# Shaping a nanobody against oyster lysozyme

An aspartate projects from a helix of lysozyme 2 from the oyster Crassostrea virginica, and the starting nanobody meets it with hydrogen bonds from CDR1 and an aromatic ring from CDR2. The long CDR3 loop covers neighboring loops and helices. All structures and outcomes here are computational predictions, not experimental measurements.

Target sequence: SISDQCLRCICEVESGCRAIGCHWDVYSNSCGYFQIKQGYWTDCGSPGHSMESCADNYNCASGCVRSYMDHYIKYNGCADTCESYARMHNGGPNGCKSSHHHATDNYWRLVQAKGCS

Starting nanobody: QVQLQESGGGLVQPGGSLRLSCAASGFTFSSHNMYWVRQAPEKGLEWVSTIFFDGKKIYYKDSVKGRFTVSRDNAKNTLYLQMNSLKPEDAAQYYCAKYEYIYDEYSGRRAEIMYRGQGTQVTVSS

Predicted structure:
Amino acid sequence: SISDQCLRCICEVESGCRAIGCHWDVYSNSCGYFQIKQGYWTDCGSPGHSMESCADNYNCASGCVRSYMDHYIKYNGCADTCESYARMHNGGPNGCKSSHHHATDNYWRLVQAKGCS
Amino acid sequence: QVQLQESGGGLVQPGGSLRLSCAASGFTFSSHNMYWVRQAPEKGLEWVSTIFFDGKKIYYKDSVKGRFTVSRDNAKNTLYLQMNSLKPEDAAQYYCAKYEYIYDEYSGRRAEIMYRGQGTQVTVSS
């Protein structure tokens, strides 16, 4: 499962680990600590009162990220590492696969720069 | 190309039941999570239910739990929503949906696109 340290690194990349509300980001809004989108939120079990309020509450948002990652890691064949989880956060359920690395490499390097490996 | 076709809507009295269907084509249905969303007049889209690709995880909006049941038939590429004990607040255009994730090379950010059908109208009146 994704570690607390890895969550902090992703959180720092996405929002500076702050409740920053929603911002238009390529075809839809991305919200909160982890800049999650509507489909992501529905995949994690739609916790909280709304996607917007959940995303701006750290406990709700981080729980959503954990649920999303736990669901997909057992099916995508990727290693249980922060690299895999970072690539999945940026590139979707299969973003950690080698065929998708070209699309998720820059994001992973940003997460690494926050102190994760 | 992704095609989703909803059917089964209609007019019912409060407490009544309807069964919605969604025929899917143009993608590998059994590999994708599917969703029901709805839209009442002058309101935004509201998520109703999620069912995972293999049918083993199912989530519902709290206000429909115990009344609505989502299911899927992967052999027939069909998604269903059984709606019981319907209430006036359930009246809406109902859509089945799927999400596609794409990488936007210009921004370096992921994009999430919802595909949905034309919808089917559910009306609840006394």
């Amino acid at each position: 499962s994704i570690s607390d340290q890895c969550l902090r690194c992703i959180c720092e990349v996405e929002s500076g680990c702050r409740a920053i509300g929603c911002h238009w980001d390529v075809y839809s809004n991305s919200c909160g600590y982890f800049q999650i989108k509507q489909g992501y939120w529905t995949d994690c079990g739609s916790p909280g009162h709304s996607m917007e309020s959940c995303a701006d509450n750290y406990n709700c948002a981080s729980g959503c990220v954990r649920s999303y990652m736990d669901h997909y890691i057992k099916y995508n064949g990727c290693a249980d590492t922060c690299e895999s989880y970072a690539r999945m956060h940026n590139g979707g359920p299969n973003g950690c696969k080698s065929s998708h690395h070209h699309a998720t490499d820059n994001y992973w390097r940003l997460v690494q720069a926050k102190g994760c490996s | 190309q992704v095609q989703l076709q909803e059917s089964g809507g209609g007019l019912v009295q409060p407490g009544g039941s309807l069964r919605l269907s969604c025929a899917a084509s143009g993608f590998t249905f059994s590999s994708h999570n599917m969703y029901w969303v709805r839209q009442a007049p002058e309101k935004g889209l509201e998520w109703v239910s999620t069912i995972f690709f293999d049918g083993k995880k199912i989530y519902y909006k709290d206000s429909v739990k115990g009344r609505f049941t989502v299911s899927r038939d992967n052999a027939k590429n069909t998604l269903y929503l059984q709606m019981n004990s319907l209430k006036p607040e359930d009246a809406a255009q109902y859509y089945c949906a799927k999400y596609e994730y794409i990488y936007d090379e210009y921004s370096g950010r992921r994009a999430e696109i919802m595909y949905r059908g034309q919808g089917t109208q559910v009306t609840v009146s006394s």

Residues are numbered sequentially along each chain, not by an antibody scheme, and belong to the nanobody unless assigned to the target. Each variant is built on and compared with the best design so far, the incumbent.

## 1. Y103V and E112G

Problem: What happens when Y103V and E112G shrink two CDR3 side chains?

Solution: The pair is expected to hurt. V103 still touches target A103, but glycine gives up the hydrogen bonds from E112 to the backbone of target G39 and Y40. That loss is a plausible cause, though neither substitution is tested alone.

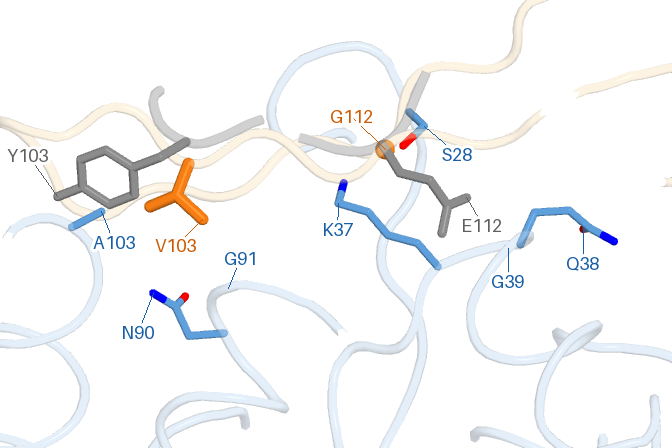
E112G and Y103V near target K37, G39 and A103, with old side chains in gray, new ones in orange and target residues in blue. Only one of the repeated predictions is pictured each time, with dashes for its possible hydrogen bonds; the description keeps to bonds found in a majority of the models.

## 2. Y101F

Problem: Does removing a CDR3 hydroxyl through Y101F matter?

Solution: The substitution is predicted to be tolerated, without benefit. The ring stays against target P93 while losing target G92, suggesting that the hydroxyl contributes little. The incumbent keeps its tyrosine.

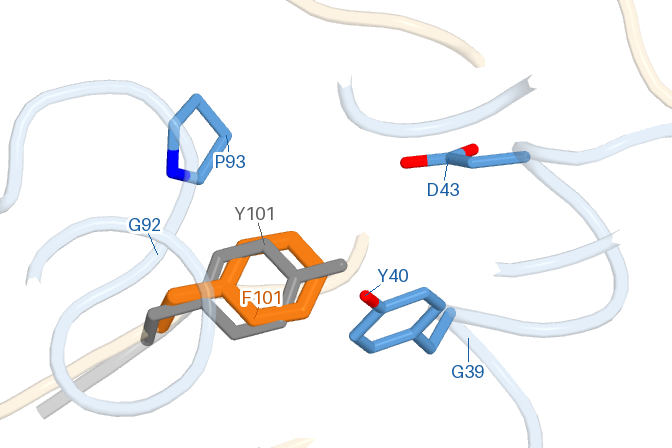
Y101F beside target G92 and P93.

## 3. F52S and Y101I

Problem: How does the nanobody fare when F52S in CDR2 and Y101I in CDR3 replace aromatic rings?

Solution: The calculation strongly disfavors this variant. In the incumbent, F52 lies against target D43 and H71, and Y101 against target G92 and P93. Smaller side chains may leave gaps, but the variant cannot be placed reliably, so its contacts are unknown.

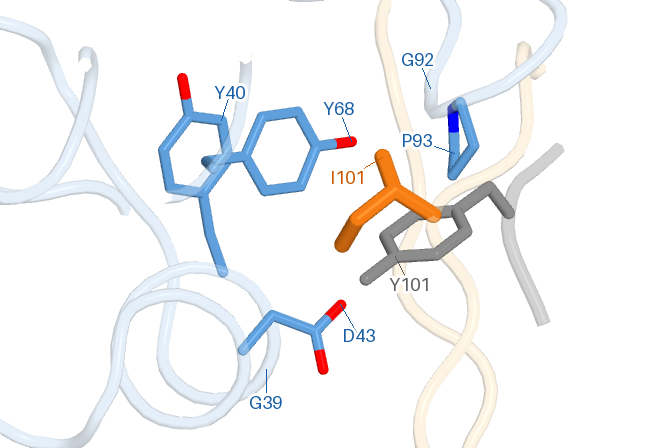
Y101I near target Y40, G92 and P93.

## 4. I102V

Problem: What comes of trimming a carbon from CDR3 with I102V?

Solution: The change is predicted to be neutral and is not kept. I102 only grazes target Y27, and valine finds no consistent partner, so this position seems peripheral.

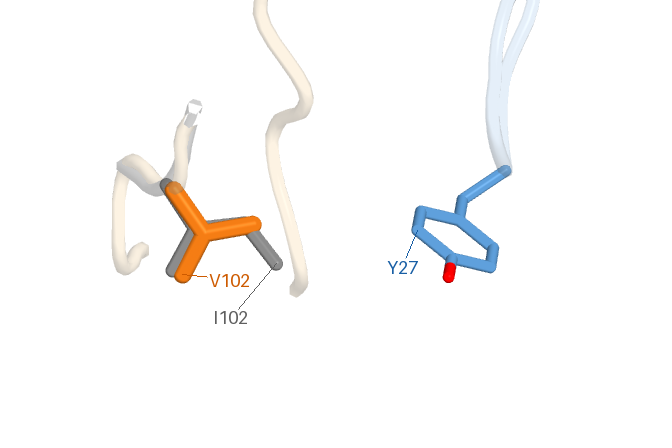
I102V beside target Y27.

## 5. Y59E and D104L

Problem: What if Y59E adds a negative charge to CDR2 while D104L removes one from CDR3?

Solution: Together they are predicted to be damaging. Y59 originally rests on target G45, and D104 on target V26. No dependable arrangement emerges for the variant, so contacts cannot show which substitution is responsible.

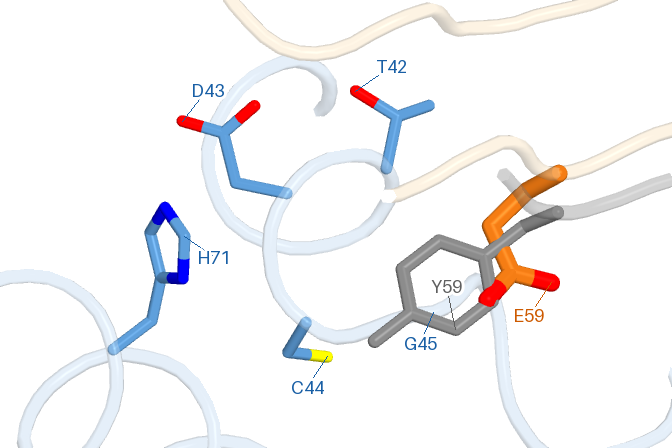
Y59E near target T42, D43 and G45.

## 6. N33Y and E112H

Problem: What is the effect of introducing rings with N33Y in CDR1 and E112H in CDR3?

Solution: This combination is expected to hurt badly. It replaces N33, which hydrogen-bonds to target D43 and Y72, and E112, which bonds to the backbone of target G39 and Y40. Bulky rings may not reproduce that polar geometry, although the modelled complex is too uncertain to tell.

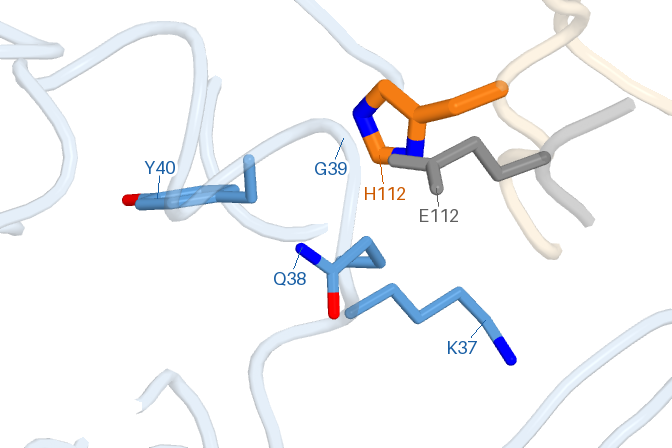
E112H beside target K37, Q38, G39 and Y40.

## 7. F53K and R110K

Problem: How do two lysines, F53K in CDR2 and R110K in CDR3, compare with the incumbent?

Solution: They are disfavored by the calculation, and the starting design still stands. K53 keeps the contact with target Y75 and adds a hydrogen bond to it. K110 bonds to the backbone of target G91, whereas arginine reaches that of target Q35 and H89, and R109 loses its salt bridge to target E14. The new bonds apparently do not repay the losses.

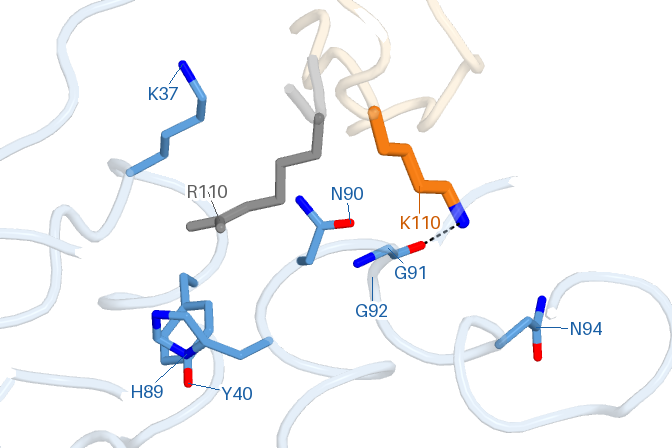
R110K near target H89, N90 and G91.

## 8. R110Y

Problem: What happens when R110Y exchanges a CDR3 charge for an aromatic ring?

Solution: R110Y is predicted to be advantageous and joins the incumbent. Tyrosine abandons arginine's hydrogen bonds to the backbone of target Q35 and H89 and settles against target G91, H100 and A103. Glycine and alanine leave a surface that a ring can approach closely, and covering it probably outweighs the lost polar contacts, including the salt bridge from R109 to target E14.

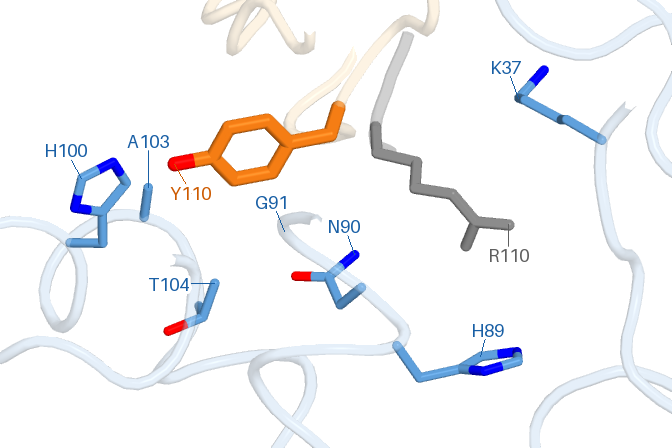
R110Y among target G91, H100 and A103.

## 9. Y103F

Problem: Does Y103F, which removes another CDR3 hydroxyl, make a difference?

Solution: The calculation is indifferent, so Y103 stays. Either ring rests on target A103, whose methyl group offers a hydroxyl nothing to bond with.

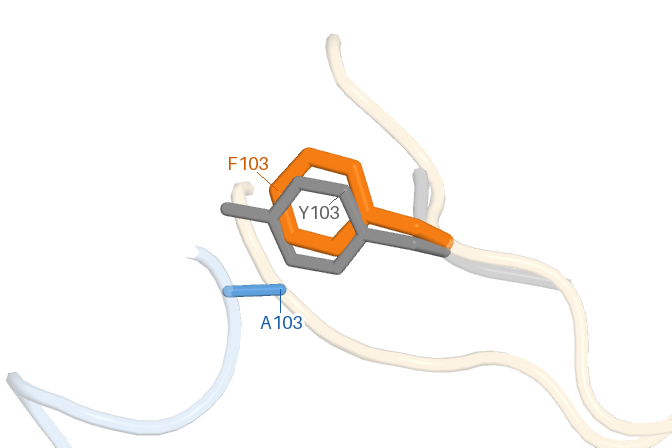
Y103F beside target A103.

## 10. Y59K and A111Y

Problem: What follows from adding charge to CDR2 with Y59K and bulk to CDR3 with A111Y?

Solution: The variant is expected to hurt and is dropped. Position 59 still meets target G45, and position 111 still meets target V26 and Y27, but D104 and R109 both lose touch with target V26. The larger Y111 may displace its neighbors, or lysine may be a poor stand-in for the ring at 59.

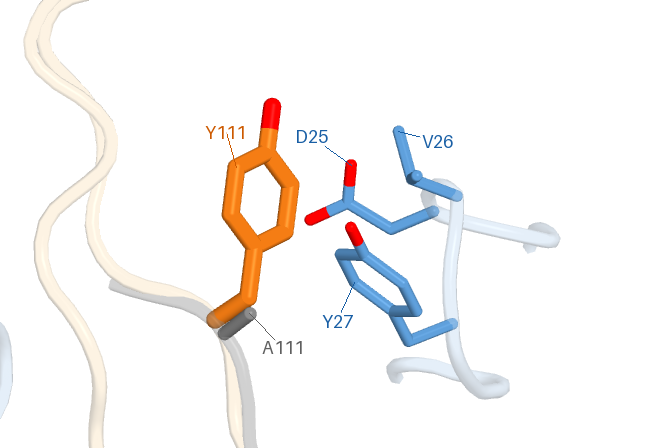
A111Y beside target D25, V26 and Y27.

## 11. Y103D

Problem: How does an acid fare in place of a CDR3 ring, as in Y103D?

Solution: This substitution is predicted to be damaging. Aspartate leaves target A103 to hydrogen-bond with target H100. Elsewhere, Y101 gains bonds to target G39 and D43, while N33 loses its bonds to target D43 and Y72. Giving up nonpolar packing here seems to unsettle the interface as far away as CDR1.

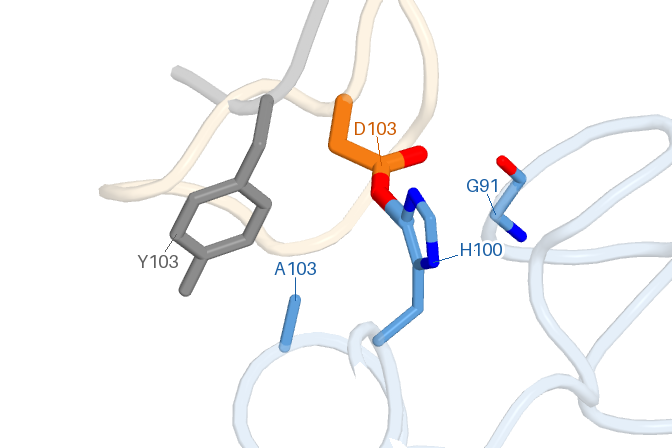
Y103D near target G91, H100 and A103.

## 12. Y110V and E112Q

Problem: What if Y110V shrinks one CDR3 side chain and E112Q neutralizes another?

Solution: The pair is predicted to be tolerated, leaving the incumbent in place. Valine loses target H100 but still covers target G91 and A103. Glutamine retains the contact with target K37 and the backbone bond to target G39, though not to target Y40. Uncharged packing at 110 and hydrogen bonding at 112 may therefore matter more than a ring or a charge.

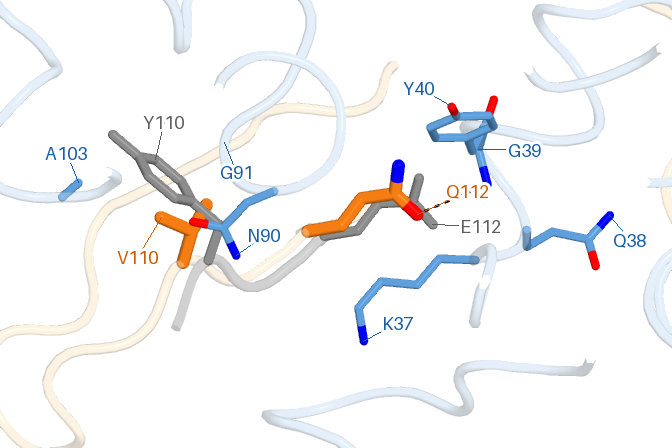
E112Q and Y110V near target K37, G39, G91 and A103.

## 13. Y101R and Y103F

Problem: What does Y101R do when paired with Y103F in CDR3?

Solution: The calculation favors this variant, and both substitutions are carried forward. Where Y101 lies on target G92 and P93, arginine contacts target G91 and hydrogen-bonds to the backbone of target N90. F103 stays on target A103, and E112 gains a backbone bond to target Q38. Since Y103F alone is neutral, the gain probably comes from arginine, whose long side chain can carry a donor to a backbone carbonyl.

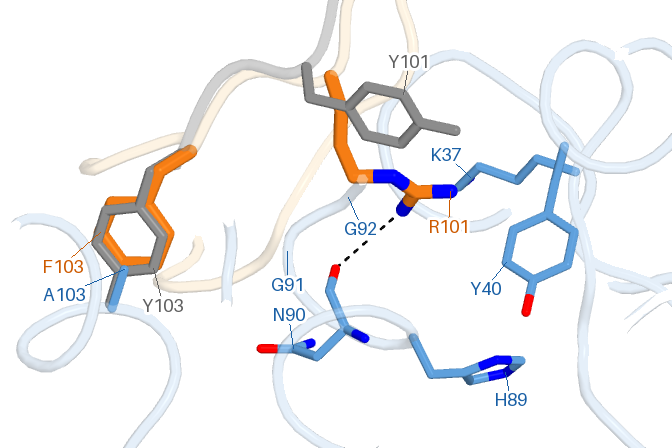
Y101R and Y103F near target N90, G91 and A103.

## 14. F52W

Problem: What comes of enlarging a CDR2 ring with F52W?

Solution: It is expected to help slightly and is kept. Tryptophan preserves phenylalanine's contacts with target D43 and H71, extends to target Y72 and hydrogen-bonds to the backbone of target D43. Its broader face and ring NH plausibly explain the small gain.

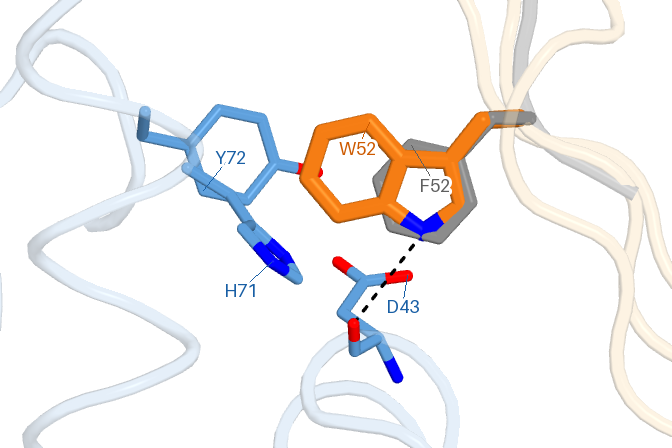
F52W beside target D43, H71 and Y72.

## What this target wants

The best design carries F52W, Y101R, Y103F and R110Y. The calculation strongly favors it over the start, although its predicted interface is only moderately confident.

Final nanobody: QVQLQESGGGLVQPGGSLRLSCAASGFTFSSHNMYWVRQAPEKGLEWVSTIWFDGKKIYYKDSVKGRFTVSRDNAKNTLYLQMNSLKPEDAAQYYCAKYERIFDEYSGRYAEIMYRGQGTQVTVSS

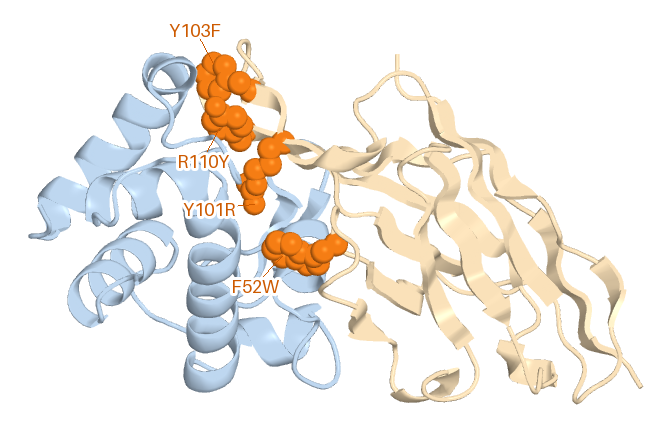
The final complex, with the target in pale blue, the nanobody in pale orange and the substituted side chains as orange spheres.

Around target D43, the predictions favor hydrogen bonding surrounded by aromatic packing. N33 and Y35 bond to the aspartate, a large ring at 52 covers it, and W47, F53 and Y59 rest on nearby surface.

In CDR3, they favor an uncharged side chain at 110 against target G91 and A103, tyrosine or phenylalanine at 103, and arginine at 101 to reach the backbone of target N90. Position 112 appears to need an acceptor, glutamate or glutamine, for the backbone around target G39.

The clearest thing to avoid is aspartate at 103. Variants that shrink 52, enlarge 33 or 111, charge 59, put lysine at 53 and 110, or put glycine or histidine at 112 are also disfavored, but those warnings are less certain because each comes from paired substitutions.